The starting design is a nanobody set against a DUF3489 domain-containing protein, with its CDR2 region on a helical surface and its CDR1 and CDR3 loops reaching the neighbouring strands. All structures and outcomes here are computed predictions, and none has been tested by experiment.

Target sequence: MPPRNPTQDELLALLDKLPCGGTAQELVTGLACSGTKLKQLLVPLIVAGEVFSEPIRHPATGKPTNVFKRKRND

Starting binder sequence: DVQLQASGGGSVQAGGSLRLSCVASQNIREDDIAGWYRQVPGSQRERVALIIFDISHYAGSVEGRFTISRDNAKNSIYLQMNNLKPEDSAVYYCRAQIRGDYWGQGTQVTVSS

Predicted complex (target, then binder):
């Protein structure tokens, strides 16, 4: 089946459900889209300051990786 | 801590080219944000270009003239500046977000008419 073509709003809604953020791979899985499509959605949001990255140790490999999180508006 | 060393600035005449380099003391991963900023005295620092996932974003005033790139083997980011104008004169700073937000010391670019 072809990958879905999700919107930025769908990505933001997914990030709202992930209080600790998600890796790029977790977001690809959650949106059922290609990695290229995820990057196309993420970069404008990062440029706008709506999404940011945070380094973690990958739980499966122990290697450094980034999680992406939605900026909190409190 | 990560240290960033910026170089490649100098004086050129309008229409000329310069290539800025920034060497990081640690690896810059594909999903780390890196970029170049510039500042004229008395003004706020402005974003010129950034790169993440090998996708680049440029300020409108430099789009088509400047190219940001990355060489992960050398832990380096570059800014190729073509068709320089006097309004491009500034101190240029590299920035990298690698387990924190780090800035280079700056390199002066001066473009004369």
């Amino acid at each position: 089946m072809p990958p879905r073509n999700p919107t930025q709003d769908e990505l933001l809604a997914l990030l709202d459900k992930l209080p600790c953020g998600g890796t790029a791979q977790e977001l690809v899985t959650g949106l059922a889209c290609s990695g290229t499509k995820l990057k196309q959605l993420l970069v404008p949001l990062i440029v706008a300051g709506e999404v940011f990255s945070e380094p973690i140790r990958h739980p499966a490999t122990g290697k450094p990786t980034n999680v992406f999180k939605r900026k909190r508006n409190d | 801590d990560v240290q960033l060393q910026a170089s490649g600035g100098g004086s050129v005449q309008a229409g000329g080219s310069l290539r800025l380099s920034c060497v990081a003391s640690q690896n810059i991963r594909e999903d780390d944000i890196a970029g170049w900023y510039r500042q004229v005295p008395g003004s706020q620092r402005e974003r010129v270009a950034l790169i993440i996932f090998d996708i680049s974003h440029y300020a409108g005033s430099v789009e088509g003239r400047f190219t940001i790139s990355r060489d992960n083997a050398k832990n380096s980011i570059y800014l190729q500046m073509n068709n320089l104008k006097p309004e491009d004169s500034a101190v240029y700073y590299c920035r990298a977000q690698i387990r924190g937000d780090y800035w280079g010391q700056g390199t002066q670019v001066t473009v004369s008419s």

Residues are numbered sequentially along each chain, not by an antibody scheme. In CDR1, binder Arg29 hydrogen bonds to the backbone of target Pro64, Glu30 forms a salt bridge with target Lys39, and Asp31 and Asp32 engage target Asn66. The binder's Leu50, Ile52, Phe53, Ile55 and His57 together cover target Lys39, Val43, Val47 and Phe68. In CDR3, Arg99 rests on target Pro64, close to the like charge of target Arg57.

The first variant changes binder phenylalanine 53 to tryptophan. The phenylalanine lies against target Lys39 and Phe68. Per the model, this mutation probably leaves recognition of the target intact, and the starting design remains the current lead. Trp53 keeps both partners and adds target Leu42, but binder Ile52 loses its contact with target Val43. The site seems to accept a larger ring, with the gain perhaps offset by the loss next door.

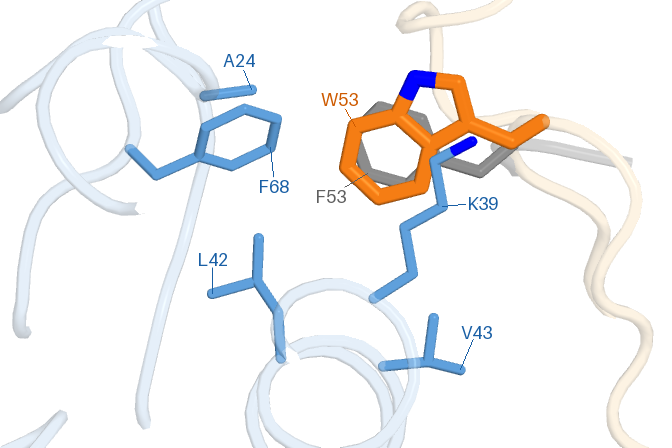
Phenylalanine 53 to tryptophan, with the old side chain in gray, the new one in orange, and target Ala24, Lys39, Leu42, Val43 and Phe68 in blue. Here and below, any dashes link polar atoms that lie close in one sampled model; the discussion ignores those that don't recur across predictions.

Next, binder aspartate 32, which hydrogen bonds to target Asn66, changes to histidine. The sequence containing this mutation is predicted to bind more loosely than the current lead. The model cannot place the variant with confidence, so there are no new contacts to read. A bulkier, mostly neutral ring may be a poor substitute for a short carboxylate facing an amide.

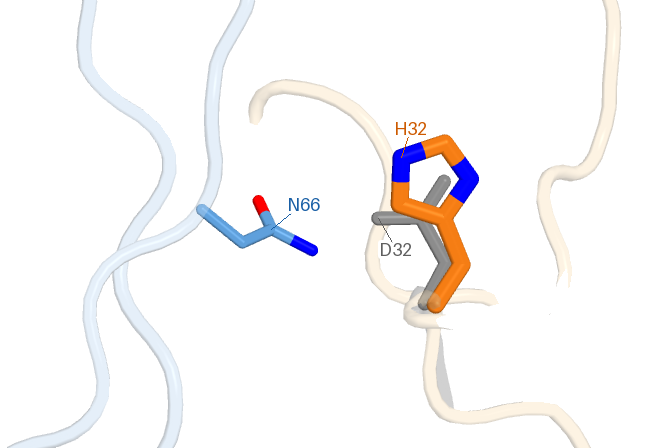
Aspartate 32 to histidine, beside target Asn66.

The neighbouring mutation is binder aspartate 31 to histidine. Asp31 sits against target Asn66 and hydrogen bonds to it through its own backbone. In predicted binding, the advantage goes to the current lead. No reliable arrangement of the complex emerges. Histidine has the same backbone atoms, so the result suggests that the side chain matters even where the hydrogen bond comes from the main chain.

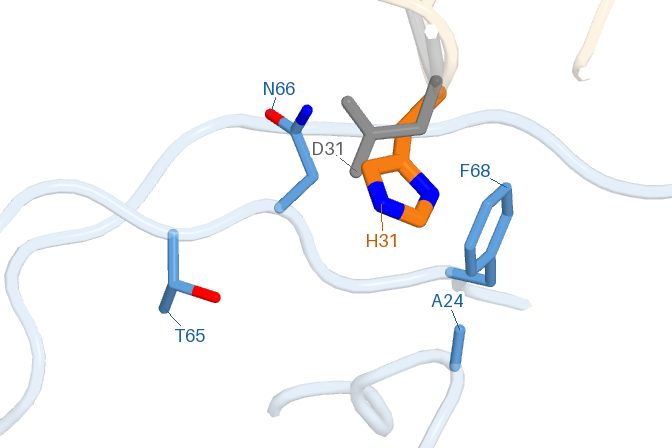
Aspartate 31 to histidine, with target Ala24, Thr65, Asn66 and Phe68.

Now consider binder arginine 29 to alanine, which removes a hydrogen bond to the backbone of target Pro64. Per the model, this probably enhances recognition greatly, and the variant becomes the current lead. Ala29 makes no lasting contact with the target, while binder Phe53 gains one with target Leu42. One reading is that the long, charged arginine costs more to hold in place than its bond repays, and that the binder settles better without it.

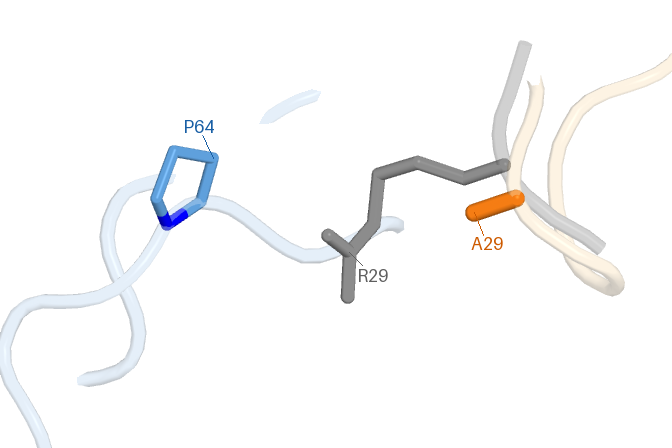
Arginine 29 to alanine, near target Pro64.

With Ala29 carried forward, the next variant changes binder isoleucine 52 to arginine. The isoleucine nestles against target Val43 and Phe68. This sequence is expected to bind far more loosely, and its position on the target is uncertain. The likely difficulty is fitting a long, charged side chain into a nonpolar space with little to compensate for lost water.

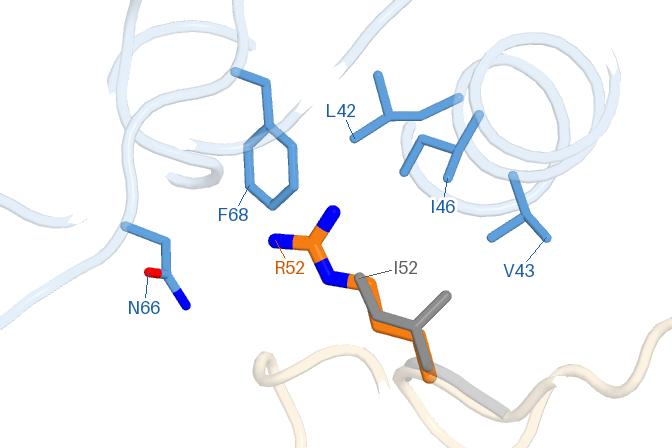
Isoleucine 52 to arginine, with the variant laid onto the earlier design's pose, among target Leu42, Val43, Ile46, Asn66 and Phe68.

Take binder aspartate 31 to glutamine. In the current lead, Asp31 lies against target Asn66, with hydrogen bonds involving both the backbone and the side chain of that residue. The computed comparison gives a large advantage to the current lead. The variant has no dependable docked structure. Glutamine is polar, but it is longer and uncharged, and probably cannot reproduce this close network.

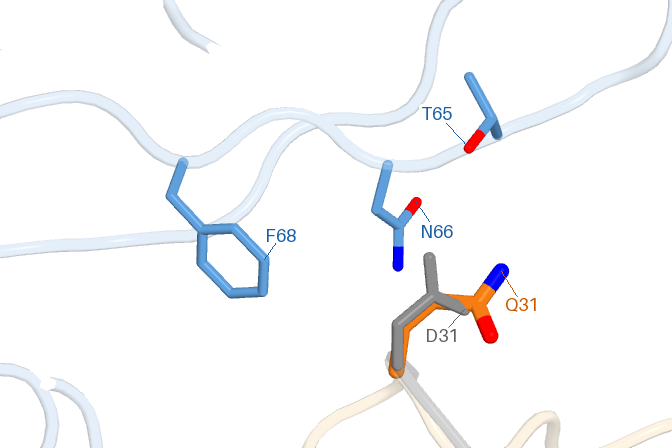
Aspartate 31 to glutamine, with target Thr65, Asn66 and Phe68.

The mutation of binder tyrosine 58 to glutamate alters a residue with no persistent target contact. According to the model, it probably enhances recognition, so Glu58 joins Ala29 in the current lead. The glutamate makes no persistent contact either, and the contacts do not explain the gain. A longer-range attraction to this lysine- and arginine-rich target is possible, but that is conjecture.

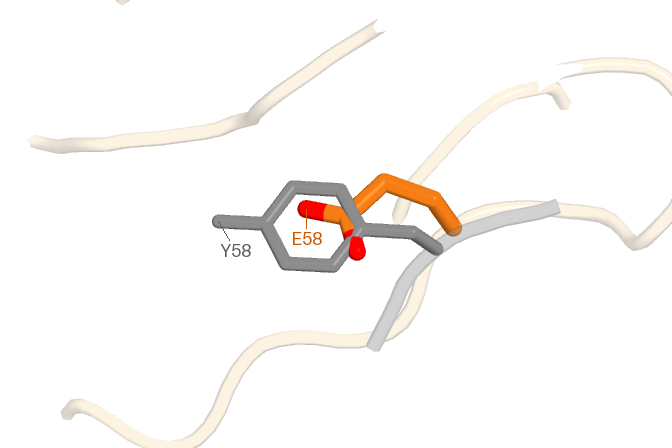
Tyrosine 58 to glutamate, with no target residue close enough to be drawn.

Changing binder isoleucine 52 to alanine trims the side chain that meets target Val43 and Phe68. The resulting sequence is predicted to bind about as tightly as the current lead, which is retained. Ala52 only grazes target Val43. Apparently the isoleucine's packing can be given up at little cost, even though the position does not accept every replacement.

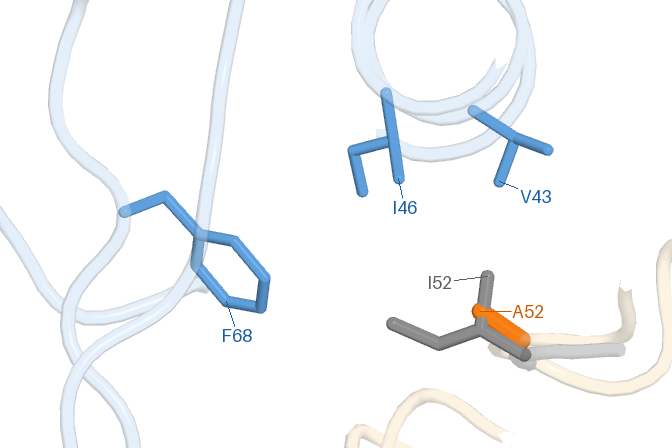
Isoleucine 52 to alanine, with target Val43, Ile46 and Phe68.

The mutation of binder phenylalanine 53 to tyrosine adds a hydroxyl to a ring that now touches target Ala24, Lys39 and Phe68. In modelled binding, the current lead has the advantage. Tyr53 keeps target Lys39 and Phe68 but loses Ala24. Since the larger tryptophan is tolerated in the starting design, size alone is an unlikely cause; a polar group at the ring's tip may suit this nonpolar spot poorly.

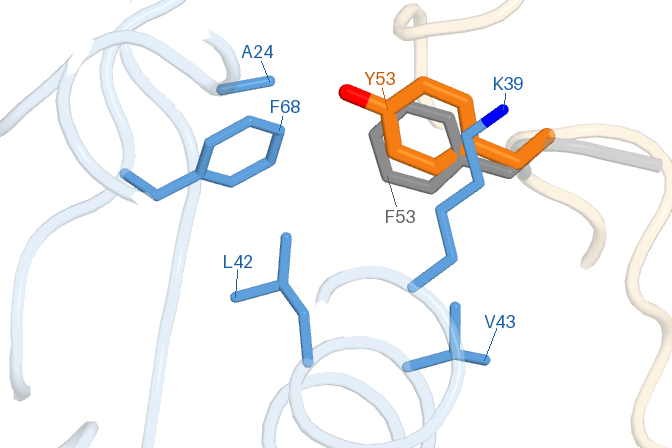
Phenylalanine 53 to tyrosine, with target Ala24, Lys39, Leu42, Val43 and Phe68.

In CDR3, the next variant changes binder arginine 99 to glutamine. The arginine leans on target Pro64. Per the model, the mutation probably improves recognition, and this variant becomes the current lead. Gln99 keeps the proline contact and adds a hydrogen bond to the backbone of target Thr65. That bond may help, as may the removal of a positive charge that lies near target Arg57 in the starting design.

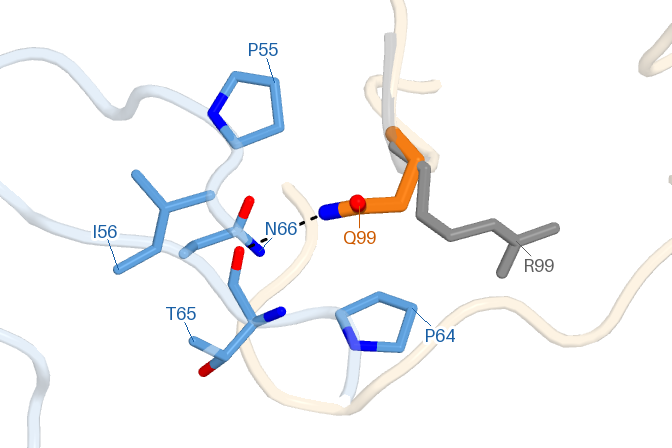
Arginine 99 to glutamine, with target Pro55, Ile56, Pro64, Thr65 and Asn66.

On this background, binder isoleucine 52 changes to phenylalanine. Ile52 now contacts target Val43, Ile46 and Phe68. The sequence with this mutation is predicted to bind far more loosely, and the model finds no convincing way to seat it. Phenylalanine is nonpolar, so matching polarity is evidently not enough. With alanine tolerated and arginine not, the simplest inference is that room here is limited.

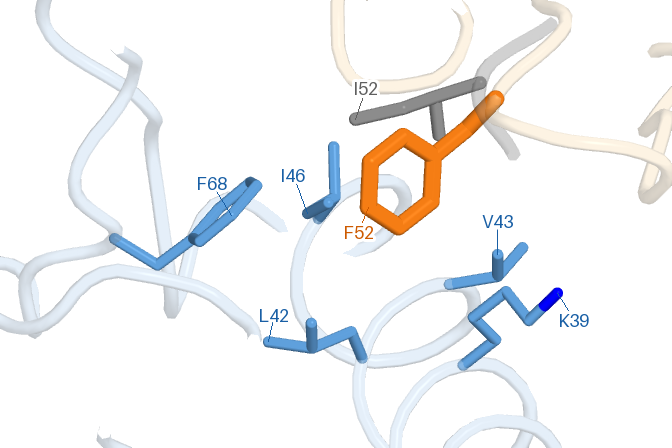
Isoleucine 52 to phenylalanine, with target Lys39, Leu42, Val43, Ile46 and Phe68.

Changing binder aspartate 31 to threonine puts a short, branched side chain into the hydrogen bond network around target Asn66. Predicted binding favors the current lead by a wide margin. Thr31 has no stable hold on the target, and the binder shifts. Binder Asp32 comes to rest on Asn66, but Glu30 loses its salt bridge to target Lys39, framework Arg47 its packing on target Val47, and Ile52 its contact with target Phe68. Such scattered losses suggest that Asp31 helps position the whole binder.

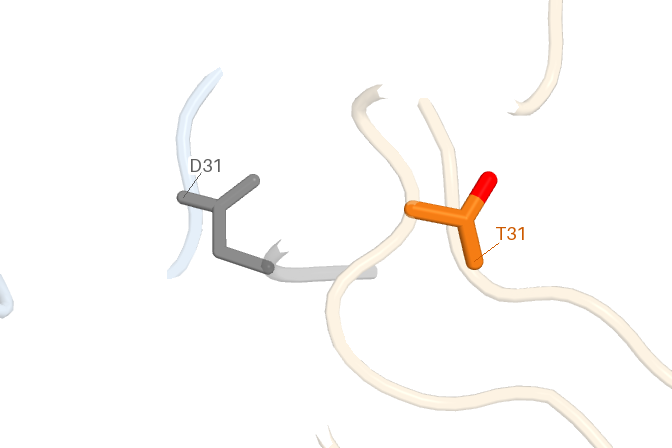
Aspartate 31 to threonine, with the old binder laid onto the new pose and no target residue close enough to be drawn.

Consider binder leucine 50 to methionine, where the leucine only brushes target Ile46 and Val47. The model indicates that recognition probably stays about the same, and the mutation is not carried forward. Met50 does sit more fully against both residues. The cost of ordering its flexible side chain may cancel the benefit; closer packing does not guarantee a better design.

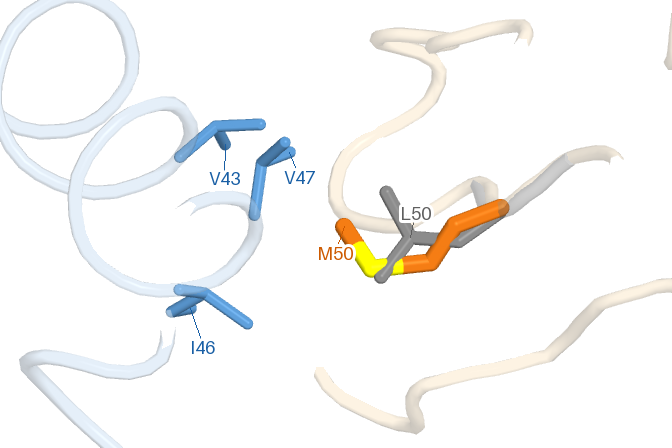
Leucine 50 to methionine, with target Val43, Ile46 and Val47.

The mutation of binder aspartate 32 to glutamate keeps the charge and lengthens the side chain that hydrogen bonds to target Asn66. This sequence is computed to bind far more loosely than the current lead. Glu32 scarcely meets Asn66, and binder Asp31 loses its backbone-mediated bonds to that residue. Binder Phe53 also leaves target Ala24, although Leu50 gains packing on target Val47. One extra methylene seems enough to upset the local geometry.

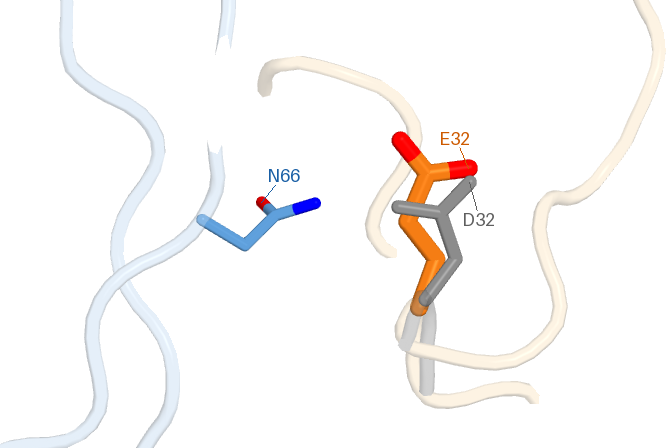
Aspartate 32 to glutamate, beside target Asn66.

Next comes binder glutamine 99 to tyrosine. The glutamine touches target Pro64 and bonds to the backbone of target Thr65. In the predicted comparison, the advantage lies with the current lead. Tyr99 keeps Pro64 and both lies against and hydrogen bonds to target Arg57, but the Thr65 bond is gone. A slimmer neutral amide may fit beside this strand better than either tyrosine or arginine.

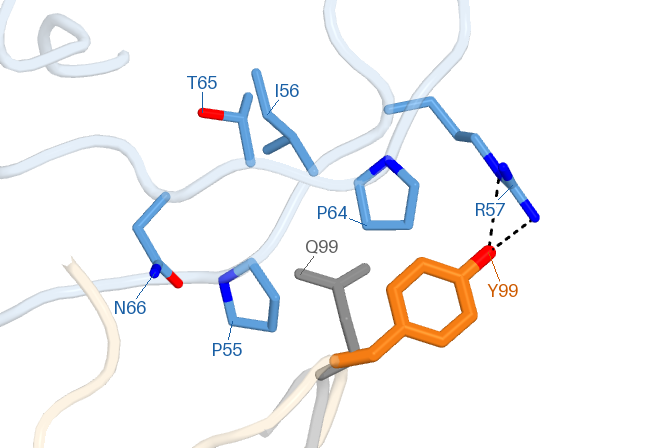
Glutamine 99 to tyrosine, with target Pro55, Ile56, Arg57, Pro64, Thr65 and Asn66.

Changing binder aspartate 32 to tyrosine replaces a hydrogen bond partner of target Asn66 with an aromatic ring. Per the model, this probably impairs recognition severely relative to the current lead. The complex is too uncertain for its contacts to be interpreted. Histidine, glutamate and tyrosine are all larger than aspartate, which points to a need for a short partner at this position.

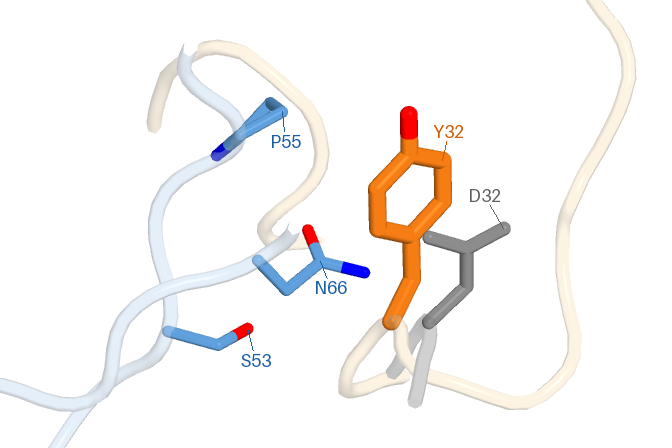
Aspartate 32 to tyrosine, with target Ser53, Pro55 and Asn66.

The mutation of binder alanine 34 to leucine enlarges a CDR1 residue that has no consistent target contact. The sequence containing it is predicted to bind with essentially unchanged tightness, so the current lead stands. Leu34 likewise finds no target partner, and binder Gln99 loses its bond to the backbone of target Thr65. That loss has no evident cost, a reason not to credit the benefit of Gln99 to this bond alone.

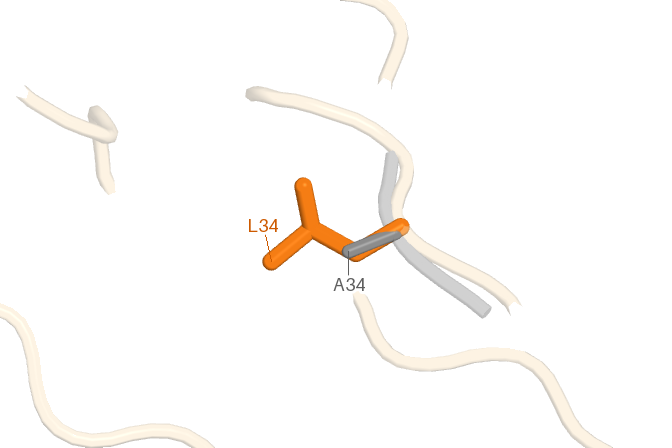
Alanine 34 to leucine, with no target residue close enough to be drawn.

Now binder aspartate 31 changes to leucine, which is similar in shape but lacks the carboxylate presented to target Asn66. In computed binding, the current lead holds a large advantage. Leu31 makes no sustained target contact. Binder Asp32 gains packing on Asn66, but Glu30 loses its salt bridge to target Lys39, Ile52 parts from target Phe68, and Phe53 from target Ala24. Taken with histidine, glutamine and threonine, this suggests that the position needs aspartate's combination of short reach and charged, hydrogen bonding oxygens.

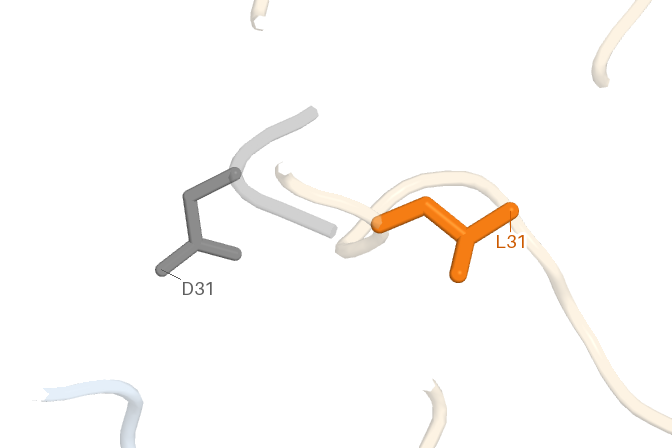
Aspartate 31 to leucine, with the old binder laid onto the new pose and no target residue close enough to be drawn.

The best design overall carries arginine 29 to alanine, tyrosine 58 to glutamate and arginine 99 to glutamine. It is predicted to bind far better than the starting design, and its interface is modelled with confidence.

Final binder sequence: DVQLQASGGGSVQAGGSLRLSCVASQNIAEDDIAGWYRQVPGSQRERVALIIFDISHEAGSVEGRFTISRDNAKNSIYLQMNNLKPEDSAVYYCRAQIQGDYWGQGTQVTVSS

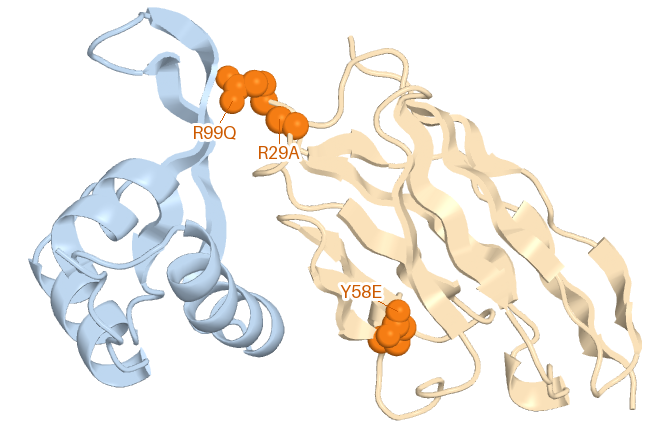
The whole final complex, with the target in pale blue, the binder in pale orange, and the side chains that differ from the start as orange spheres.

Against this target, the predictions favor a precise polar anchor beside a mostly nonpolar patch. The anchor is binder Asp31 and Asp32 on target Asn66, flanked by the salt bridge from Glu30 to target Lys39. Every replacement tried for either aspartate does worse, even glutamate at position 32.

On the patch, the model favors an aromatic ring without a hydroxyl at binder position 53, where phenylalanine meets target Ala24, Lys39, Leu42 and Phe68. Position 52 suits a small or medium aliphatic side chain facing target Val43, Ile46 and Phe68. Binder Ile33, Arg47, Ile55 and His57 extend the coverage of the helix, and Gln97 hydrogen bonds to target Ser53, though these residues, like Glu30, are not tested by mutation.

Around this core, the predictions prefer alanine to arginine at binder position 29, glutamine at 99, and, for reasons the contacts do not reveal, glutamate at 58. They argue against disturbing the aspartate pair, crowding position 52 with a large side chain, or placing tyrosine at 53 or 99, and they show no clear return from methionine at 50 or extra bulk at 34 or 53.